# Side-chain swaps in an antibody Fv against At4g17700

The target was the uncharacterized protein At4g17700 from Arabidopsis thaliana.

Target sequence: MEEYEFLVRVREAGGFDIEHLMDTKPSSCVIGCREFDNNDDYNAHIVLFARMGIHKYNMIQGTNLQLSCVEKYNYRSPRVYSAFYITLIAKDPDACNSLVTFQTRVVEEGFNMTKLSCNIARPKPGPQENAALPRHSVDLEPVDVFYKGSLPEWPPEDAFNDNI

Starting Fv, with heavy (HC) and light (LC) chains each numbered sequentially: VH: EVQLVESGGGVVQPGRSLRLSCSASGFTFSDYAMSWVRQAPGKGLEWVAYISYDGSNTYYPDSVKGRFTISRDNSKNTLFLQMDSLRPEDTGVYFCAREWDLEYFDYWGQGTPVTVSS VL: DIQMTQSPSSLSASVGDRVTITCRASQDISNYLTWYQQTPGKAPKLLIYDASNLQTGVPSRFSGSGSGTDYTFTISSLQPEDIATYYCQQYYNLPWTFGQGTKLQIT

Here is the predicted structure of the unmutated complex.
Amino acid sequence: MEEYEFLVRVREAGGFDIEHLMDTKPSSCVIGCREFDNNDDYNAHIVLFARMGIHKYNMIQGTNLQLSCVEKYNYRSPRVYSAFYITLIAKDPDACNSLVTFQTRVVEEGFNMTKLSCNIARPKPGPQENAALPRHSVDLEPVDVFYKGSLPEWPPEDAFNDNI
Amino acid sequence: EVQLVESGGGVVQPGRSLRLSCSASGFTFSDYAMSWVRQAPGKGLEWVAYISYDGSNTYYPDSVKGRFTISRDNSKNTLFLQMDSLRPEDTGVYFCAREWDLEYFDYWGQGTPVTVSS
Amino acid sequence: DIQMTQSPSSLSASVGDRVTITCRASQDISNYLTWYQQTPGKAPKLLIYDASNLQTGVPSRFSGSGSGTDYTFTISSLQPEDIATYYCQQYYNLPWTFGQGTKLQIT
């Protein structure tokens, strides 16, 4: 299967639930699926990205969802960025600590989290819904990253008019 | 600052060939896929060629497939479009565009005009 | 091929007006849609990707929305420098295709 054809099938599936496609993945495609494992070397990055997505959703929706755990993630890492499609469980303290399956897409440009953005942050659609829900934008585009470690370098001044 | 500068456009008769070049600077050229997009006079935009970062994959719409060949020289930061068997309907401004790998075009050059007429 | 139809083909508005342009795809494109601005005599400039995400350096008065086959581009308060032709483009499937453009003028 050609790389482009595979990417179209991934897009049709919404990027989060693609395990059924992986047997047909071309060797040239840099796409991976992982069950989340506490011993995974990438755990801290994925947890950070999951918290970023929840934070963005909370800011937009006025909610207080809290990360409970990460279930799985899919990634695509062409040469200039990595995109992570993270499925996680969030807890809603305002709804008697009910659990909700949540989806977020986080893009890392460059290396070592130099620039991060979140394009999707939403509760997983119901069992019968497709992945057709619109991606969230960072609307009037607040500065996007709050990280307890070293802060990313700021982009040039003219870049502050967007959803970073 | 990303810069893309096209050259090689001109006026040619139908059936002839042209080779367009695009000089890239301000980014690591060998990390990015590239495309050519054209605009006929007073008309909209049409994608005409794609090439992957290492040149291993190319795609074309049916309107130019078999006549146009996209290529790149990563050591010289240069993208090329070889246009053979030119037709009057190939007339337009040709833009070099940087890709987010089979997605969208984030930076465009200024374009180079191509006119195919008798 | 996926056909992209923009509406209107042209419009005039005053500084400060809210401007809305629509783009309809011939099939579901799942938010794989960009909006470009092309000022006269210049190359297109990316404004919005993934239907609603604002590109770095683009003023916040620009926005995008929609899903499925129907997408909307909005300028919340029109400025003199916004005189341009606006194009949508789908990147769901090859060949990538563009709307025919919407020419925006200021009265």

All structures and binding effects described here were computed, and none was tested by experiment.

1. Swapping HC Tyr32 to Met, in CDR-H1, had a negative predicted effect. The tyrosine had rested against target Val80, and a flexible methionine may cover that small hydrophobic side chain less well than a flat ring. The variant could not be placed reliably on the target, so this remained an inference. The starting design stayed as the baseline.

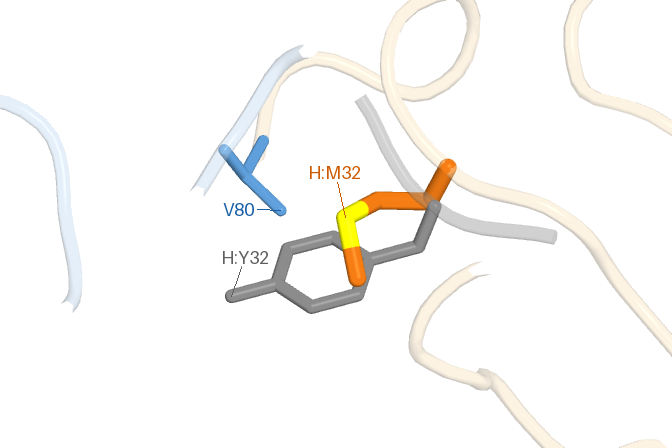
HC Tyr32 to Met beside target Val80, with the old side chain gray, the new one orange and the target blue. Dashes in these pictures mark polar contacts in a single prediction; the discussion ignores those that don't recur across predictions.

2. This variant combined HC Leu102 to Tyr in CDR-H3 with LC Leu94 to Trp and LC Trp96 to Tyr in CDR-L3. The predicted effect was negative, and the swaps were dropped. Both leucines had touched Tyr4 on a target helix, while LC Trp96 had no steady partner on the target. Two larger rings may have crowded Tyr4, but the model was too uncertain to show it.

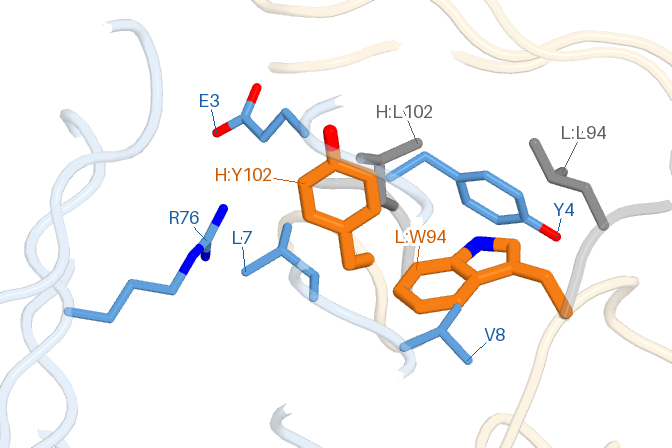
HC Leu102 to Tyr and LC Leu94 to Trp near target Tyr4, Leu7 and Val8.

3. Together, HC Leu102 to Tyr, HC Tyr104 to Trp and LC Trp96 to Tyr were predicted to be about neutral. HC Tyr102 kept the leucine's contacts with target Tyr4, Leu7 and Arg11 and also reached Glu3. HC Trp104 only grazed target Glu109, and LC Tyr96 made no lasting contact. Hydrogen bonds appeared elsewhere, to target Glu2 and Lys115, yet the added contacts brought no net gain and the baseline stood.

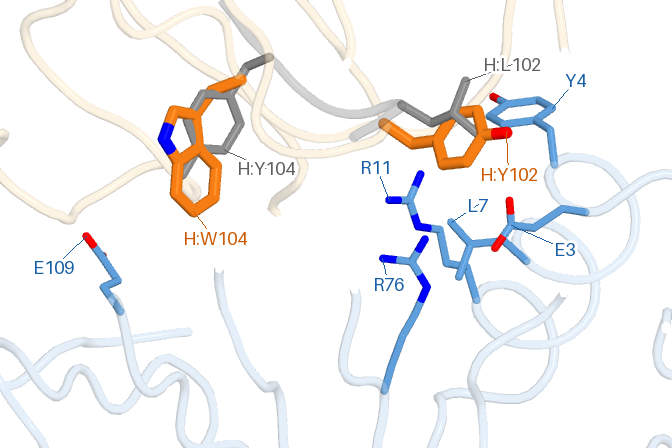
HC Leu102 to Tyr and HC Tyr104 to Trp with target Glu3, Tyr4, Leu7 and Glu109.

4. Pairing HC Leu102 to Tyr with LC Tyr91 to Gly gave a slightly positive predicted effect. The new ring again extended the packing to target Glu3. LC Gly91, in CDR-L3, preserved the hydrogen bond to target Arg11, which came from the backbone and needed no side chain. The Fv shifted, and HC Asp101 left target Pro78 to engage Tyr81 and Arg11. Removing one ring may have made room for the other, though neither swap was tested alone. Both entered the baseline.

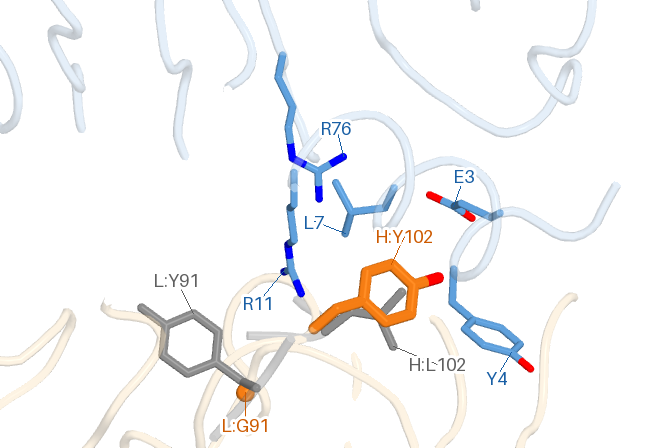
HC Leu102 to Tyr and LC Tyr91 to Gly with target Glu3, Tyr4, Leu7 and Arg11.

5. For HC Tyr59 to Trp, LC Gly91 to Tyr and LC Trp96 to Tyr, the predicted effect was strongly negative. HC Tyr59, in CDR-H2, had lain against target Tyr4, and LC Gly91 had bonded to Arg11. Extra bulk at both sites may have spoiled the fit along the helix, but no dependable binding geometry emerged. None of the swaps was kept.

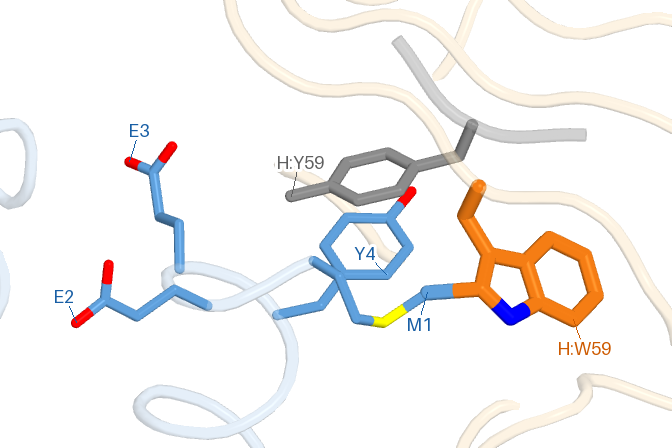
HC Tyr59 to Trp beside target Glu2, Glu3 and Tyr4.

6. HC Tyr59 to Arg, again with LC Gly91 to Tyr and LC Trp96 to Tyr, came out negative in the prediction and was discarded. Its contacts could not be resolved. With the same LC swaps, arginine cost less than tryptophan, perhaps because glutamates flank target Tyr4. The loss against the baseline could not be assigned to any one swap.

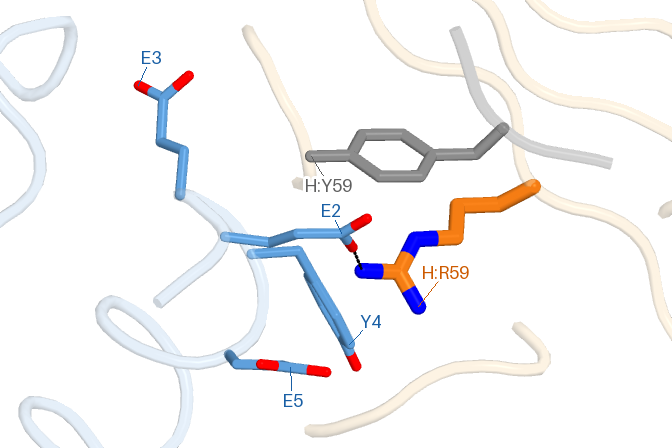
HC Tyr59 to Arg beside target Glu2, Glu3, Tyr4 and Glu5.

7. The predicted effect of LC Ser30 to Tyr, in CDR-L1, was positive. Serine had made no consistent contact, whereas tyrosine lay against target Glu12 and hydrogen-bonded to it. The Fv also settled differently, bringing LC Tyr92 onto target Val8 and Arg11. A longer side chain with both a ring and a hydroxyl apparently extended the interface along the helix. This variant became the baseline.

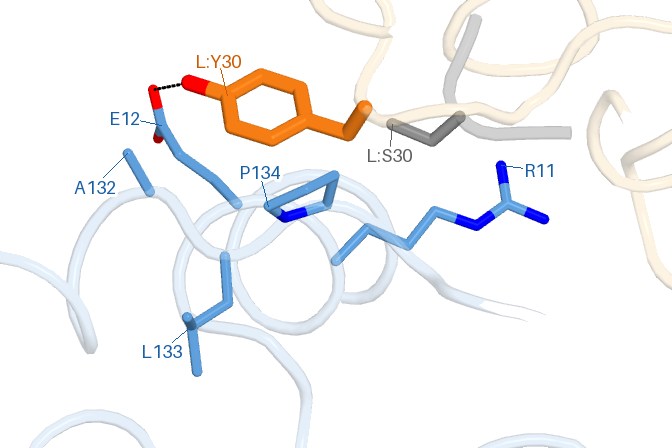
LC Ser30 to Tyr with target Arg11, Glu12 and Pro134.

8. Changing HC Trp100 to Arg, in CDR-H3, had a strongly negative predicted effect, so tryptophan stayed. Its broad indole had covered target Val80, Tyr81 and Glu109. Arginine could in principle pair with the glutamate, but the variant found no convincing placement. This patch probably depended more on a large nonpolar face than on an opposite charge.

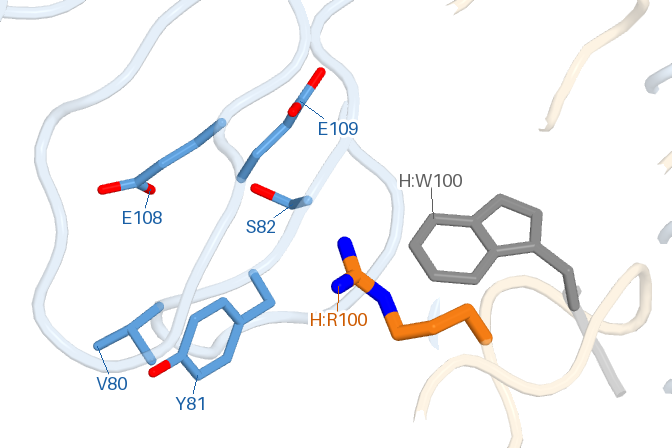
HC Trp100 to Arg among target Val80, Tyr81, Glu108 and Glu109.

9. When HC Trp100 to Arg was joined by LC Asn31 to Asp, the predicted effect was again strongly negative. LC Asn31, in CDR-L1, had touched target Pro134 and Arg135, where an acid might seem suitable. No trustworthy model showed such a pairing, and both swaps were dropped. Because the HC swap was so damaging alone, this variant said little about the aspartate.

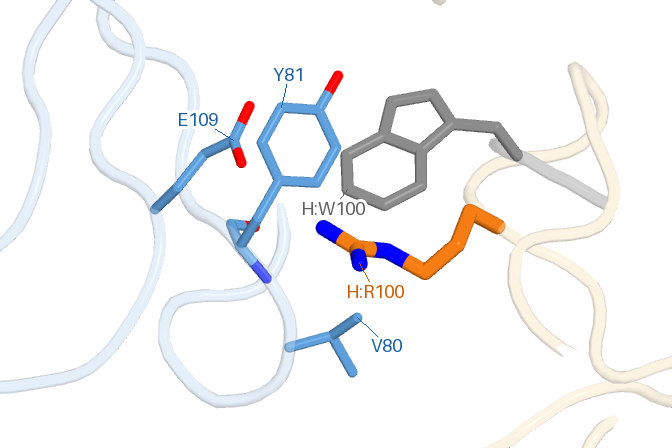
HC Trp100 to Arg against target Val80, Tyr81 and Glu109.

10. LC Tyr30 to Arg was roughly neutral in the prediction. Arginine gave up the ring's packing on target Glu12 and hydrogen-bonded to the backbone of Arg11 and Glu12. It also contacted target Arg135, bringing like charges close. HC Glu103 gained a salt bridge to target Arg11, while LC Tyr92 and LC Asn93 lost their hold on Val8. Gains and losses seemed to cancel, and the baseline kept tyrosine.

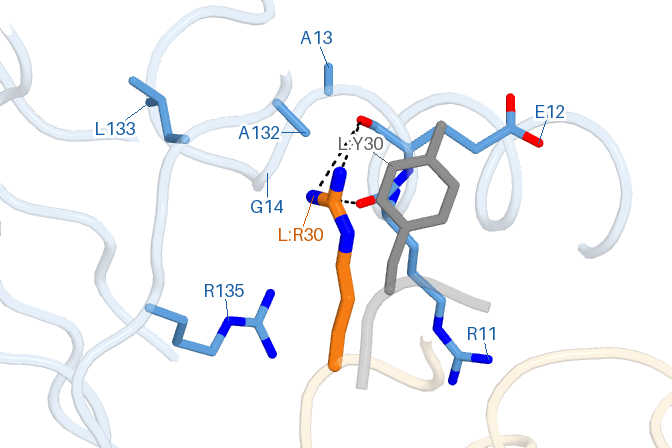
LC Tyr30 to Arg with target Arg11, Glu12 and Arg135.

11. With HC Tyr102 to Trp, the predicted effect was negative. Tryptophan still covered target Glu3, Tyr4 and Leu7 and kept the backbone bond to Arg11, but lacked the tyrosine's hydrogen bond to Glu3. LC Tyr30 also lost its packing on target Glu12. The bigger ring may have disturbed the fit along the helix by more than new polar contacts with target Arg105 and Arg135 could repay. The baseline was unchanged.

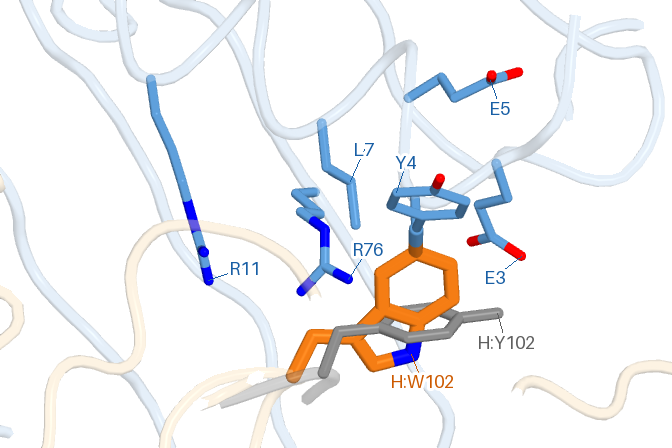
HC Tyr102 to Trp against target Glu3, Tyr4, Leu7 and Arg11.

12. Two CDR-H2 swaps, HC Ser52 to Lys and HC Asp54 to Glu, produced a positive predicted effect. Neither original residue had engaged the target steadily. The long, positively charged lysine formed a salt bridge with target Glu3, while HC Glu54 remained without a target partner. The backbone of HC Ser30 also gained a hydrogen bond to target Arg79. The salt bridge was a plausible explanation, but the swaps were never separated. Both were carried into the baseline.

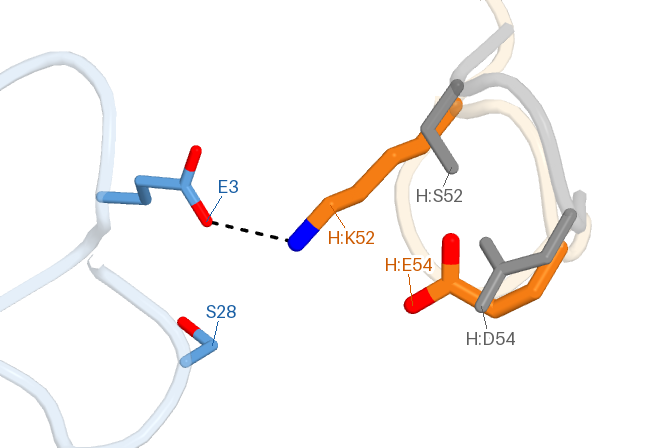
HC Ser52 to Lys and HC Asp54 to Glu near target Glu3 and Ser28.

13. The prediction for LC Asn53 to Thr, in CDR-L2, was essentially neutral. Asparagine had only brushed target Asn119, and threonine did the same to His136. Despite some new contacts elsewhere, exchanging small polar residues at this edge seemed to matter little, and the swap was not retained.

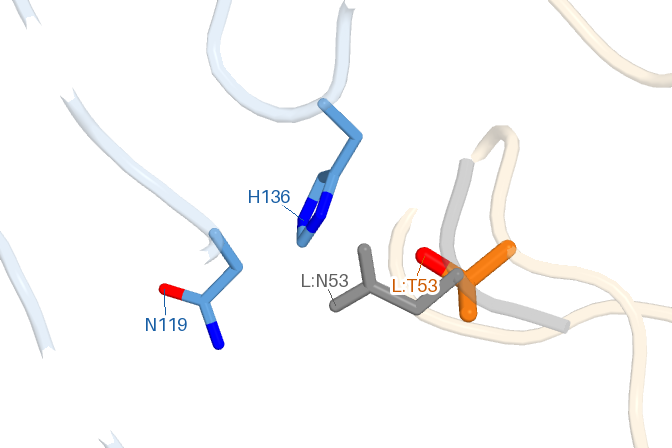
LC Asn53 to Thr near target Asn119 and His136.

14. LC Tyr30 to Arg, now on the baseline carrying the CDR-H2 swaps, had a negative predicted effect. Arginine left target Glu12 for the backbone of Arg11 and the stretch from Ala132 to Arg135. Packing on the target helix was also lost by HC Tyr59 at Tyr4, HC Tyr102 at Glu3 and LC Tyr92 at Val8. That wider loosening may explain why a previously neutral swap did harm here. Tyrosine was kept.

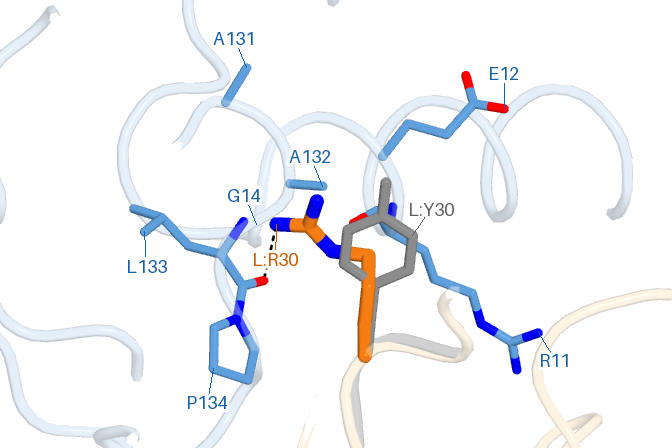
LC Tyr30 to Arg near target Arg11, Glu12, Ala132 and Leu133, with the old binder laid onto the new pose.

The best design was variant 12, carrying HC Ser52 to Lys, HC Asp54 to Glu, HC Leu102 to Tyr, LC Ser30 to Tyr and LC Tyr91 to Gly. Against the start, the predicted effect was strongly positive, with moderate confidence in the modeled interface.

Final Fv: VH: EVQLVESGGGVVQPGRSLRLSCSASGFTFSDYAMSWVRQAPGKGLEWVAYIKYEGSNTYYPDSVKGRFTISRDNSKNTLFLQMDSLRPEDTGVYFCAREWDYEYFDYWGQGTPVTVSS VL: DIQMTQSPSSLSASVGDRVTITCRASQDIYNYLTWYQQTPGKAPKLLIYDASNLQTGVPSRFSGSGSGTDYTFTISSLQPEDIATYYCQQGYNLPWTFGQGTKLQIT

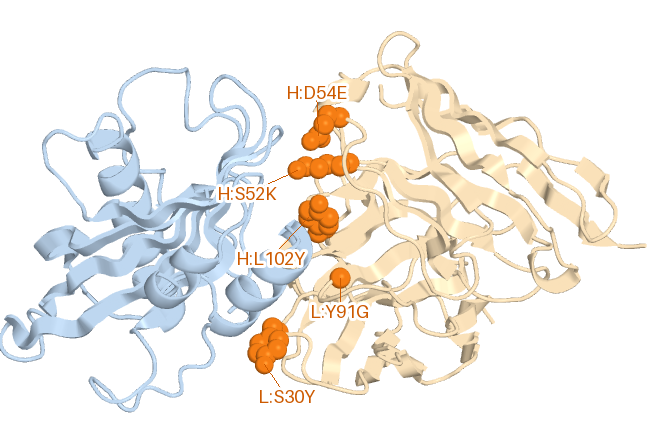
The final complex, with the target pale blue, the binder pale orange and side chains that differ from the start as orange spheres.

The predictions favored a binder that covered the target helix from Glu3 to Glu12. Tyrosines at HC 59, HC 102, LC 30 and LC 92 supplied much of the packing, while the backbones of HC 101, HC 102, LC 91 and LC 92 held target Arg11. Glycine at LC 91 and a lysine at HC 52 facing target Glu3 were each favored as part of a pair of swaps. At the patch around target Val80 and Tyr81, the models preferred the aromatic faces of HC Trp100 and HC Tyr32, with the acidic HC Asp101 meeting target Arg76.

The predictions argued against arginine at HC 100, methionine at HC 32 and tryptophan at HC 102. Less directly, they disfavored tryptophan at HC 59 or LC 94, each tried only in combination. Arginine at LC 30 was neutral at best, and new contacts elsewhere brought no predicted gain when packing on the helix was lost.